Target: the maltose O-acetyltransferase domain protein from Lactobacillaceae.

Target sequence: MTILNNVLIGMEKRGKRAGIPLIGSKVHIASGAVIVGKVKIGNNVLIAANSFVNFDVPDNSIVIGNKIIKNDKATDSYI

Starting nanobody, numbered sequentially along the chain: EVQLVESGGGVVQPGGSLRLSCVASRIGYRFRLMAWYRQTPGNQRDWLATILKDGDAYYADSVKGRFTVSRDNAKNTVYLQMNSLRPEDTALYYCRDELTAYWGQGTLVTVSS

Co-folded model of the target and the binder:
């Protein structure tokens, strides 16, 4: 897992997403991204800069803002 | 610091085409995960397209089939080919590095009869 500057990974206190994030393998989180609550981040996931993630992200995904793009090479583009 | 510089904007009639370019100001800066956005006055910037390091590309529904993002790694340049332009495509167009959050200054595209 790679985390860039100003990333926030945090708890939600209330609602259906109460809890902390669960983060899989090969996850890269770019600058300023926020991941909050009881969400599952799968394997091979790239979270783009300044994304706000309060939803589950399936394996093999790129998150841009609040959008999910499926991609088998998601973390390869990071390098 | 790195600046992204967009160019290629201008005035075009409906149904016309333009090609935008995005370059980095710093020699040796590598584009990895790059995207195009656009903004109309008073609104947030809308995502249009993303291109991966290997050239795979993804598009917003509003532009799919009309816009094509591409890259030339030898010139360290990302392009947006815009075809079948409509008046609602009038906006300030930005490129963005989706890993570092760097923005360009924008290039204006005006589509009018």
């Amino acid at each position: 897992m790679t985390i860039l500057n100003n990333v926030l990974i945090g708890m939600e206190k209330r609602g259906k997403r109460a809890g902390i994030p669960l983060i899989g393998s090969k996850v890269h989180i770019a600058s300023g991204a926020v991941i909050v609550g009881k969400v599952k981040i799968g394997n091979n996931v790239l979270i783009a800069a300044n994304s706000f993630v309060n939803f589950d992200v399936p394996d093999n995904s790129i998150v841009i803002g609040n959008k999910i793009i499926k991609n088998d090479k998601a973390t390869d583009s990071y390098i | 610091e790195v600046q992204l510089v967009e160019s290629g904007g201008g005035v075009v009639q409906p149904g016309g085409s333009l090609r935008l370019s995005c370059v980095a100001s710093r020699i040796g800066y590598r584009f990895r995960l790059m995207a195009w956005y656009r903004q109309t006055p008073g609104n947030q910037r809308d995502w249009l397209a993303t291109i991966l390091k290997d050239g795979d590309a993804y598009y917003a529904d509003s532009v799919k089939g009309r816009f094509t993002v591409s890259r030339d790694n030898a010139k360290n340049t990302v392009y947006l080919q815009m075809n079948s332009l409509r008046p609602e495509d009038t906006a300030l167009y930005y490129c963005r590095d989706e890993l570092t959050a760097y923005w360009g200054q924008g290039t204006l595209v005006t589509v009018s009869s």

All structures and binding effects described here were predicted by computation, and none was measured in a laboratory.

## Mutant 1: Tyr58→Phe and Thr100→His

In the binder's CDR2, Tyr58 lay against target Ile69 and hydrogen-bonded to Asn71, while Thr100 in CDR3 grazed target Ala49. The predicted effect was positive, and both mutations entered the baseline.

Phe58 packed against both Ile69 and Asn71, suggesting that the ring mattered more than the hydroxyl. His100 brushed target Leu4, Ser31 and Ala49. Elsewhere, binder Leu33 and Lys53 reached target Ser77, and binder Leu99 reached Ala30. The two mutations' contributions could not be separated.

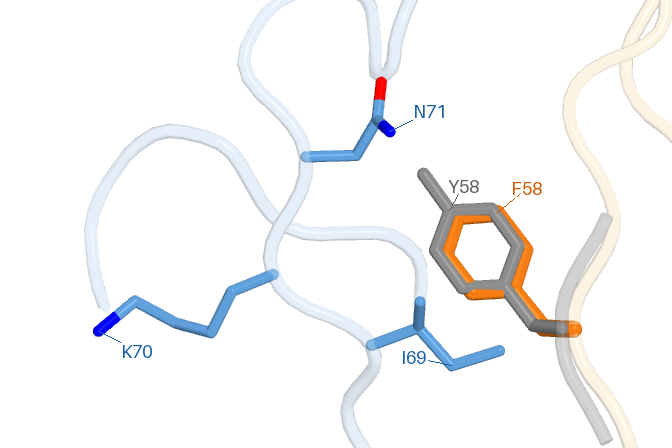
Tyr58→Phe beside target Ile69 and Asn71, with the old side chain gray, the new one orange and target residues blue. Only one of the repeated predictions is pictured each time, with dashes for its possible hydrogen bonds; some don't hold up in repeat predictions, and the text doesn't count them.

## Mutant 2: Leu52→Ile and Ala101→Ile

Leu52 in CDR2 rested on target Ile62, and Ala101 in CDR3 lightly touched target Ala49 and Asn50. The pair was predicted to be harmful and was dropped.

Ile101 packed against target Ser31, Ala49 and Asn50, but Ile52 only skimmed Ile62, and the binder's framework Trp47 lost target Ile69. Branching nearer the backbone may have fitted position 52 poorly.

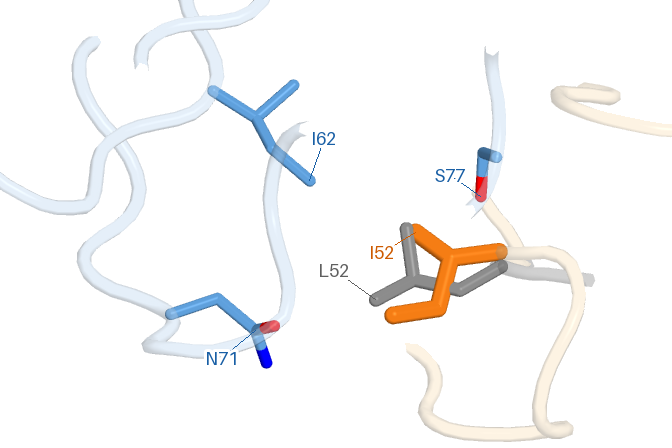
Leu52→Ile with target Ile62, Asn71 and Ser77.

## Mutant 3: Leu99→Met

Leu99 in CDR3 sat against target Ala30, Leu46 and Tyr78, with its backbone hydrogen-bonded to Ser31. Methionine had a negative predicted effect, so leucine stayed.

Met99 kept those contacts and added target Leu4, while binder Leu33 lost Ser77 and binder Arg96 lost its hydrogen bond to Asn50. The contacts gave no clear explanation, though a more flexible side chain may cost more to hold in place.

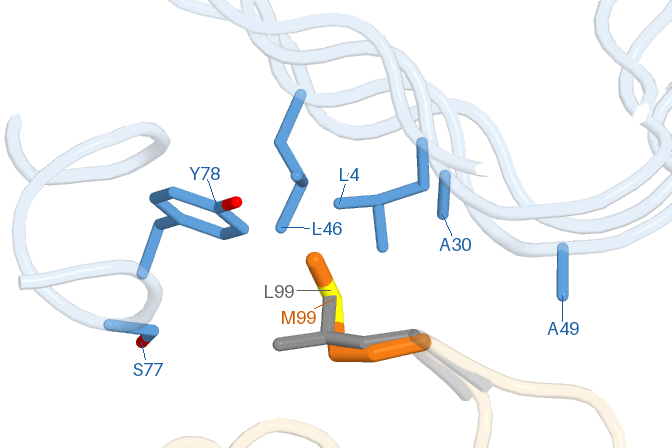
Leu99→Met among target Leu4, Ala30, Leu46 and Tyr78.

## Mutant 4: Arg32→Pro and Leu52→Phe

Arg32 in CDR1 lay on target Tyr78 and hydrogen-bonded to its backbone, and Leu52 contacted target Ile62. Together the mutations were predicted to be harmful, and neither was kept.

Pro32 retained the packing without the hydrogen bond. Phe52 spread across target Ile62, Asn71 and Ser77, but binder Thr50 lost Ile64, and binder Leu33 and Lys53 lost Ser77. The rigid proline or the bulkier ring may have displaced neighboring residues.

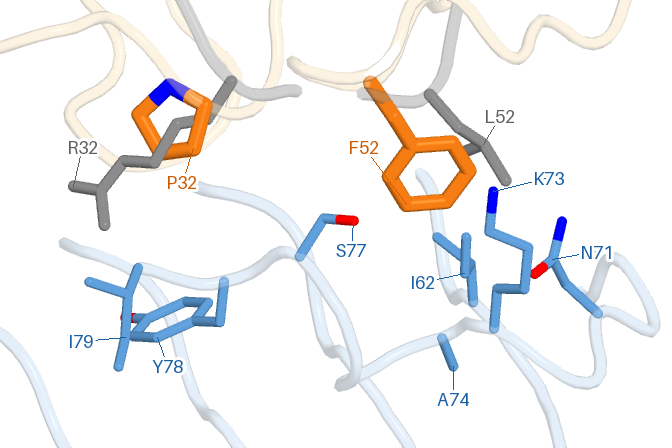
Leu52→Phe and Arg32→Pro with target Ile62, Asn71, Ser77 and Tyr78.

## Mutant 5: Phe58→Val and Ala101→Val

Phe58 covered target Ile69 and Asn71, whereas Ala101 just reached target Ala49 and Asn50. The predicted effect was negative, leaving the baseline unchanged.

Val58 held only Ile69, probably being too short to stand in for the ring. Val101 packed more closely, but binder Leu99 lost target Leu46. As in mutant 2, extra contact at position 101 came without an overall gain.

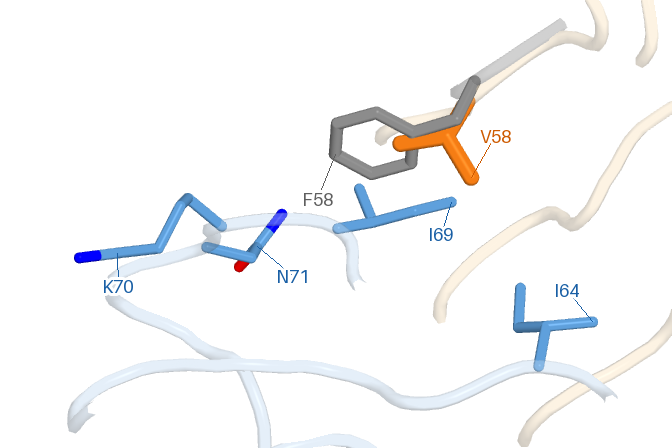
Phe58→Val near target Ile64, Ile69 and Asn71.

## Mutant 6: Leu99→Tyr

Leu99 occupied the patch formed by target Ala30, Leu46 and Tyr78. On this baseline, tyrosine was predicted to be harmful and was set aside.

Tyr99 touched target Leu4 and Leu46 but lost Ala30, Tyr78 and one hydrogen bond to Ser31. Binder contacts with Ser77 and Asn71 also fell away, suggesting that the interface, as it then stood, shifted to accommodate the ring.

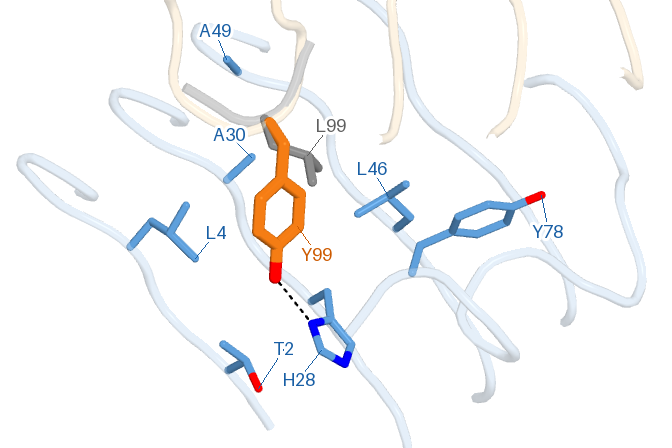
Leu99→Tyr with target Leu4, His28, Leu46 and Tyr78.

## Mutant 7: Arg96→Met

Arg96 in CDR3 hydrogen-bonded to target Asn50 and the backbone of Ala49. Replacing it had a positive predicted effect, and Met96 joined the baseline.

Met96 made only glancing contact with those residues. Binder Glu98 gained packing on target Ala48, while binder Leu99 lost Ala30. Arginine's hydrogen bonds may not have repaid the cost of drawing its charge out of water. Their loss was therefore a doubtful explanation for the setbacks in earlier mutants.

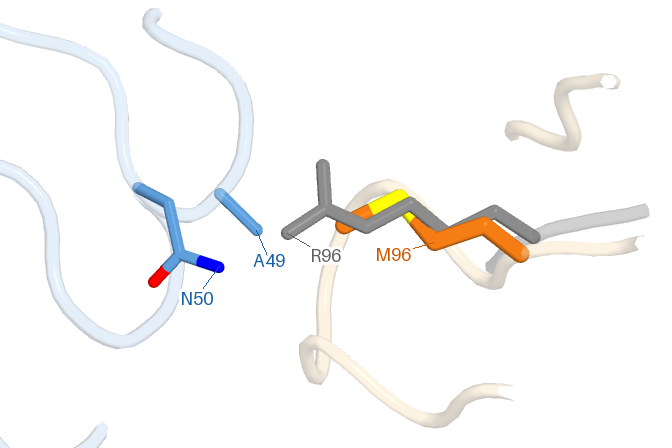
Arg96→Met beside target Ala49 and Asn50.

## Mutant 8: Phe58→Asp and Ala101→Gln

Phe58 rested on target Ile69 and Asn71, and Ala101 grazed target Ser31, Ala49 and Asn50. This combination was predicted to be very harmful and was discarded.

The binder could not be placed on the target with confidence, so no contacts could be read. A carboxylate would plausibly be a poor neighbor for the nonpolar Ile69, although Gln101 may have contributed.

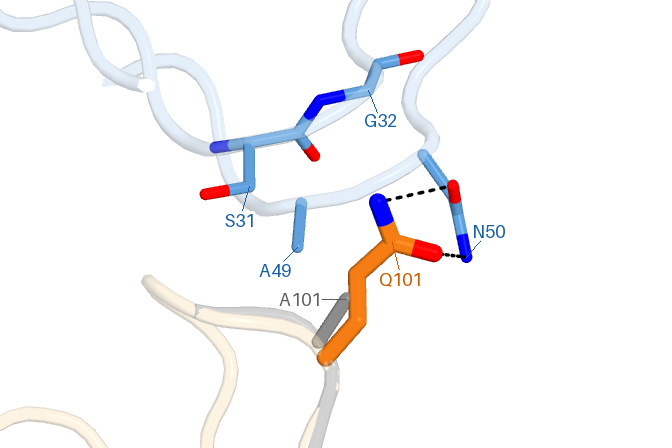
Ala101→Gln near target Ser31, Ala49 and Asn50.

## Mutant 9: Arg32→Gly and Leu99→Tyr

Arg32 and Leu99 both leaned on target Tyr78. Arg32 also hydrogen-bonded to its backbone, and the Leu99 backbone bonded to target Ser31. The pair was predicted to be helpful, and both mutations were carried forward.

Tyr99 now packed against target Leu4, His28, Leu46 and Tyr78, hydrogen-bonded to His28, and kept both Ser31 bonds. Gly32 made little contact, but binder Arg30 and Leu33 formed hydrogen bonds to Tyr78. Removing the arginine side chain may have let Tyr78 settle between CDR1 and CDR3, giving Tyr99 a fit it lacked in mutant 6. Met96 was also new since that attempt.

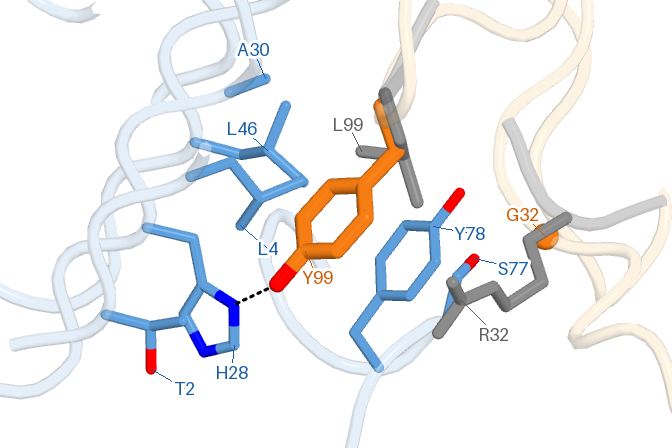
Leu99→Tyr and Arg32→Gly with target Leu4, His28, Leu46 and Tyr78.

## Mutant 10: Arg30→Tyr and Asp54→Glu

Arg30 in CDR1 packed on target Tyr78 and hydrogen-bonded to the backbone of Tyr78 and Ile79. Asp54 in CDR2 formed a salt bridge with target Lys73. The predicted effect was strongly negative, and the baseline stood.

Tyr30 kept the Tyr78 packing and bonded to the backbone of target Ser77. Glu54 bonded to Ser77 in place of Lys73, and binder Lys53 lost its own bond to Ser77. The longer acid may have been out of position for the salt bridge despite its unchanged charge.

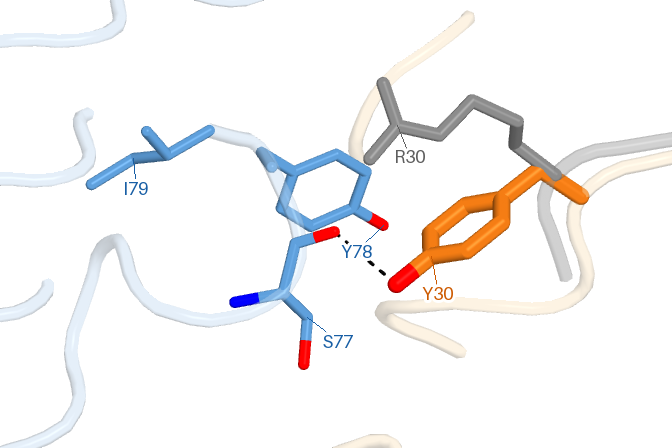
Arg30→Tyr beside target Ser77, Tyr78 and Ile79.

## Mutant 11: Gly32→Thr

Gly32 made only faint contact with target Ser77 and Tyr78. Threonine here was predicted to be very harmful, so glycine remained.

Thr32 packed on Tyr78, but binder Arg30 lost its hold on that residue and binder Lys53 lost its Ser77 bond. A side chain at position 32 apparently got in the way of more valuable contacts.

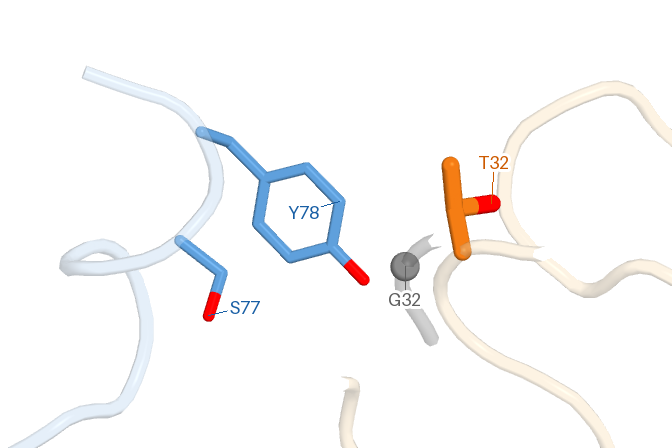
Gly32→Thr next to target Ser77 and Tyr78.

## Mutant 12: Phe58→Tyr and Tyr99→Ser

Phe58 contacted target Ile69 and Asn71, while Tyr99 spanned target Leu4, His28, Leu46 and Tyr78. The predicted effect was large and negative, and both mutations were dropped.

Tyr58 regained its hydrogen bond to Asn71. Ser99 kept only the backbone bonds to target Ser31, and binder Arg30 and Leu33 lost Tyr78 and Leu46, respectively. Emptying the patch around position 99 was probably the main cost.

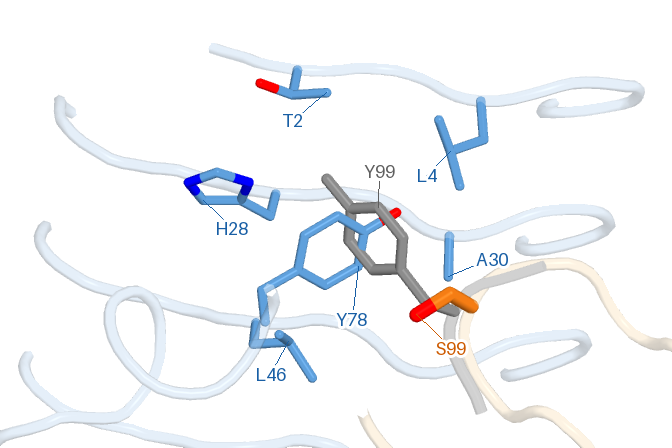
Tyr99→Ser among target Leu4, His28, Leu46 and Tyr78.

## Mutant 13: Arg30→Tyr and Leu33→Val

Arg30 held target Tyr78 and Ile79. Leu33, also in CDR1, packed against target Leu46 and Tyr78, with a backbone hydrogen bond to the latter. These mutations were predicted to be helpful and became part of the baseline.

Tyr30 lay across target Ser77 and Tyr78 and bonded to the Ser77 backbone. Val33 gave up Leu46 but kept both Tyr78 interactions, and binder Phe58 gained target Ile62. The smaller valine may have allowed a closer fit. Since Tyr30 was accepted here, Glu54 became the likelier liability in mutant 10, though neither was tested alone.

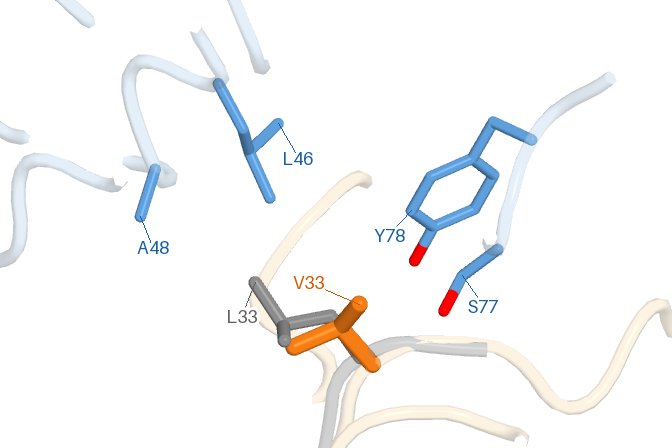
Leu33→Val with target Leu46, Ser77 and Tyr78.

## Mutant 14: Glu98→Asp and Tyr99→Arg

Glu98 in CDR3 packed on target Ala48 and paired backbone to backbone with Ala49. Tyr99 filled the patch beside target His28 and Leu46. A strongly negative effect was predicted, and the pair was discarded.

Asp98 still touched both alanines but lost the backbone pairing. Arg99 lost His28 and Leu46, and binder Tyr30 let go of target Ser77 and Tyr78. A flexible, charged side chain probably suited this largely nonpolar patch poorly, and the lost pairing may have added to the cost.

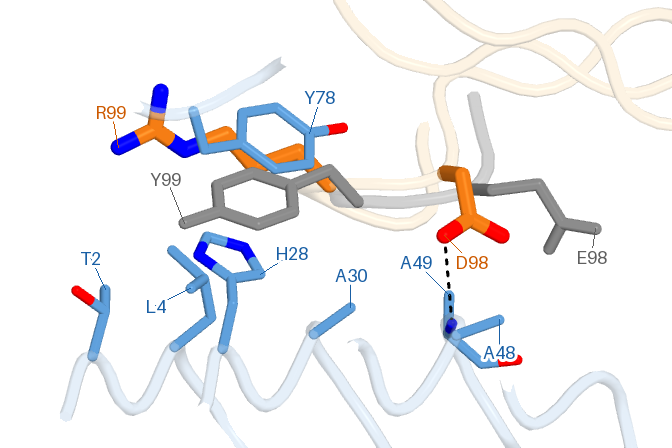
Tyr99→Arg and Glu98→Asp with target His28, Ala48, Ala49 and Tyr78.

## Mutant 15: Leu52→Phe and Asp54→Lys

Leu52 sat on target Ile62, and Asp54 paired with target Lys73. The mutations were predicted to be very harmful, and neither was retained.

No reliable binding arrangement emerged. Lys54 would put a positive charge near Lys73, plausibly turning attraction into repulsion, but Phe52 had also featured in the unfavorable mutant 4.

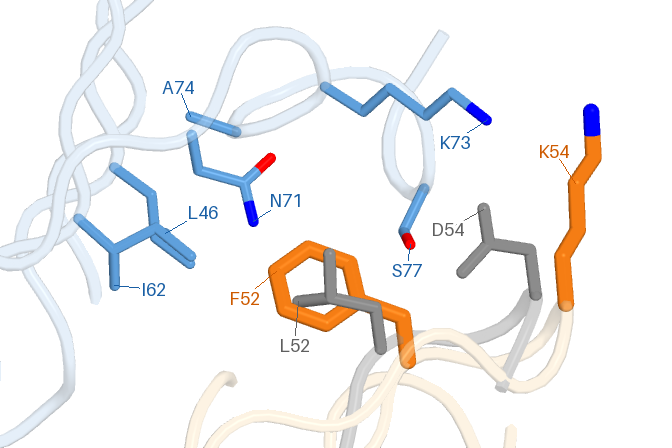
Leu52→Phe and Asp54→Lys near target Ile62, Asn71 and Lys73.

## Mutant 16: Asp56→Glu and Glu98→Tyr

Asp56 in CDR2 made a second salt bridge to target Lys73, and Glu98 lay along target Ala48 and Ala49. The predicted effect was sharply negative, so the baseline was kept.

The modelled complex was too uncertain to reveal a cause. A longer acid might have missed Lys73, or the tyrosine might have crowded the backbone pairing with Ala49.

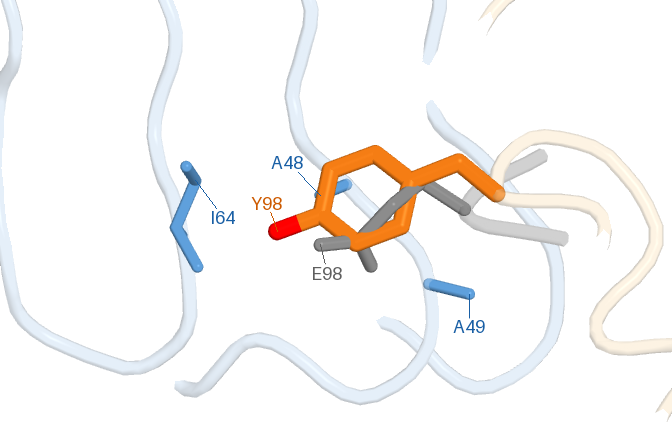
Glu98→Tyr near target Ala48, Ala49 and Ile64.

## Mutant 17: Val33→Phe and Tyr99→Leu

Val33 packed on and hydrogen-bonded to target Tyr78, which Tyr99 also touched, along with Leu4, His28 and Leu46. This pair was predicted to be very harmful and went no further.

Phe33 reached Leu46 but lost Tyr78, while Leu99 kept only Tyr78 and the bonds to target Ser31. Binder Tyr30 and Lys53 both lost target Ser77. Moving the bulk from CDR3 to CDR1 seemed to loosen the hold on the target's C-terminal loop.

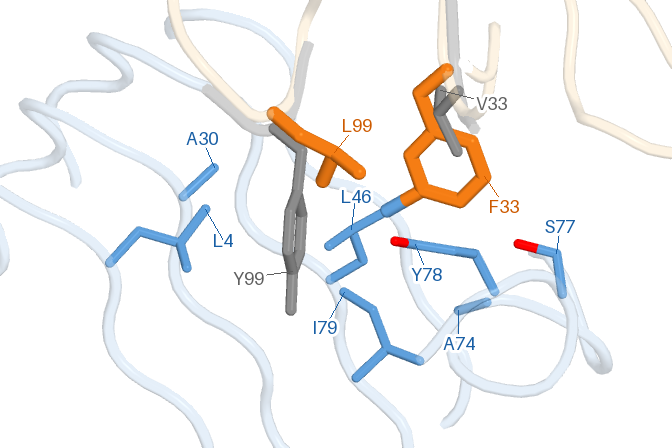
Tyr99→Leu and Val33→Phe with target Leu4, Leu46, Ser77 and Tyr78.

## Mutant 18: Gly32→Ala and Tyr99→Phe

Gly32 grazed target Tyr78, and Tyr99 combined its ring packing with a hydrogen bond to target His28. Small as the changes were, their predicted effect was strongly negative, and both were dropped.

Phe99 kept the packing and added target Ala30, but lost the His28 bond and one bond to Ser31. Ala32 packed on target Ser77 and Tyr78, while binder Tyr30 lost both, echoing the displacement seen with Thr32. The added methyl, the missing hydroxyl or both could have been responsible.

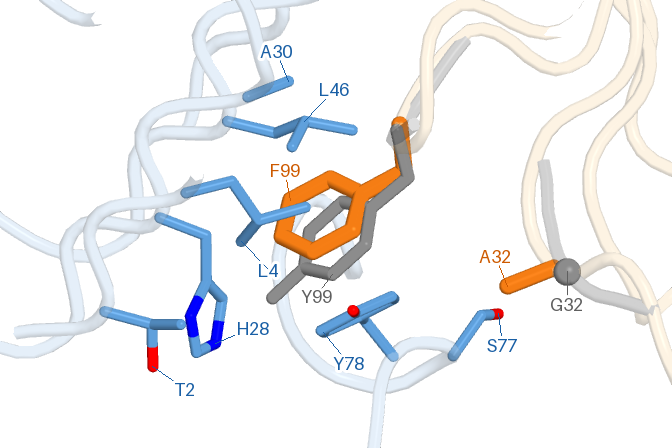
Tyr99→Phe and Gly32→Ala with target His28, Leu46, Ser77 and Tyr78.

## Final design

Mutant 13 was the best design overall, with a confidently modelled interface and a large predicted improvement over the start. It carried Arg30→Tyr, Arg32→Gly, Leu33→Val, Tyr58→Phe, Arg96→Met, Leu99→Tyr and Thr100→His.

Final sequence: EVQLVESGGGVVQPGGSLRLSCVASRIGYYFGVMAWYRQTPGNQRDWLATILKDGDAFYADSVKGRFTVSRDNAKNTVYLQMNSLRPEDTALYYCMDEYHAYWGQGTLVTVSS

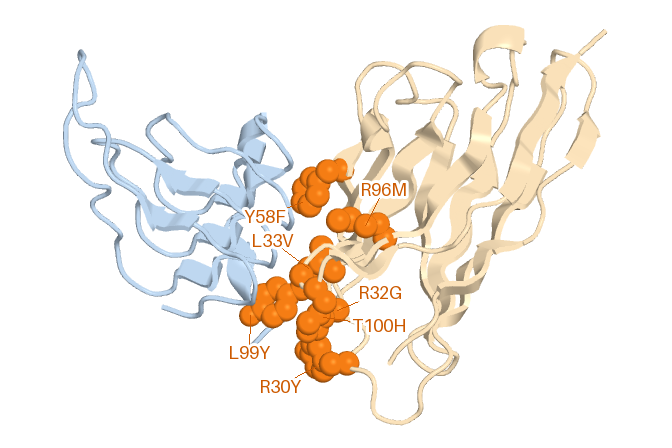
The final complex, with the target pale blue, the binder pale orange and the side chains that differ from the start as orange spheres.

## What the predictions favored

In CDR3, the predictions favored Tyr99 against target Leu4, His28, Leu46 and Tyr78, with His100 beside Leu4 and the backbone of positions 98 and 99 bonded to target Ala49 and Ser31. Uncharged methionine was preferred to arginine at position 96. Tyr99 paid off only alongside Gly32 and Met96. In CDR1, the favored arrangement was a ring at position 30, no side chain at 32 and a compact valine at 33, fitted around target Ser77 and Tyr78.

The target's strand residues Ile62, Ile64 and Ile69 were met by largely nonpolar packing from binder Leu52, Phe58, Thr50 and Trp47, the last two never varied. Nearby, the short acids Asp54 and Asp56 paired with target Lys73, and the binder's Lys53 backbone bonded to Ser77.

The predictions argued most directly against adding a side chain at position 32 once Tyr99 was in place. With less certainty, because the mutations came in pairs, they also disfavored replacing Leu52, Glu98, Tyr99 or either aspartate, removing the ring at 58, and enlarging position 33 or 101. A mutation's new contacts were a poor guide whenever its neighbors lost their hold on the target.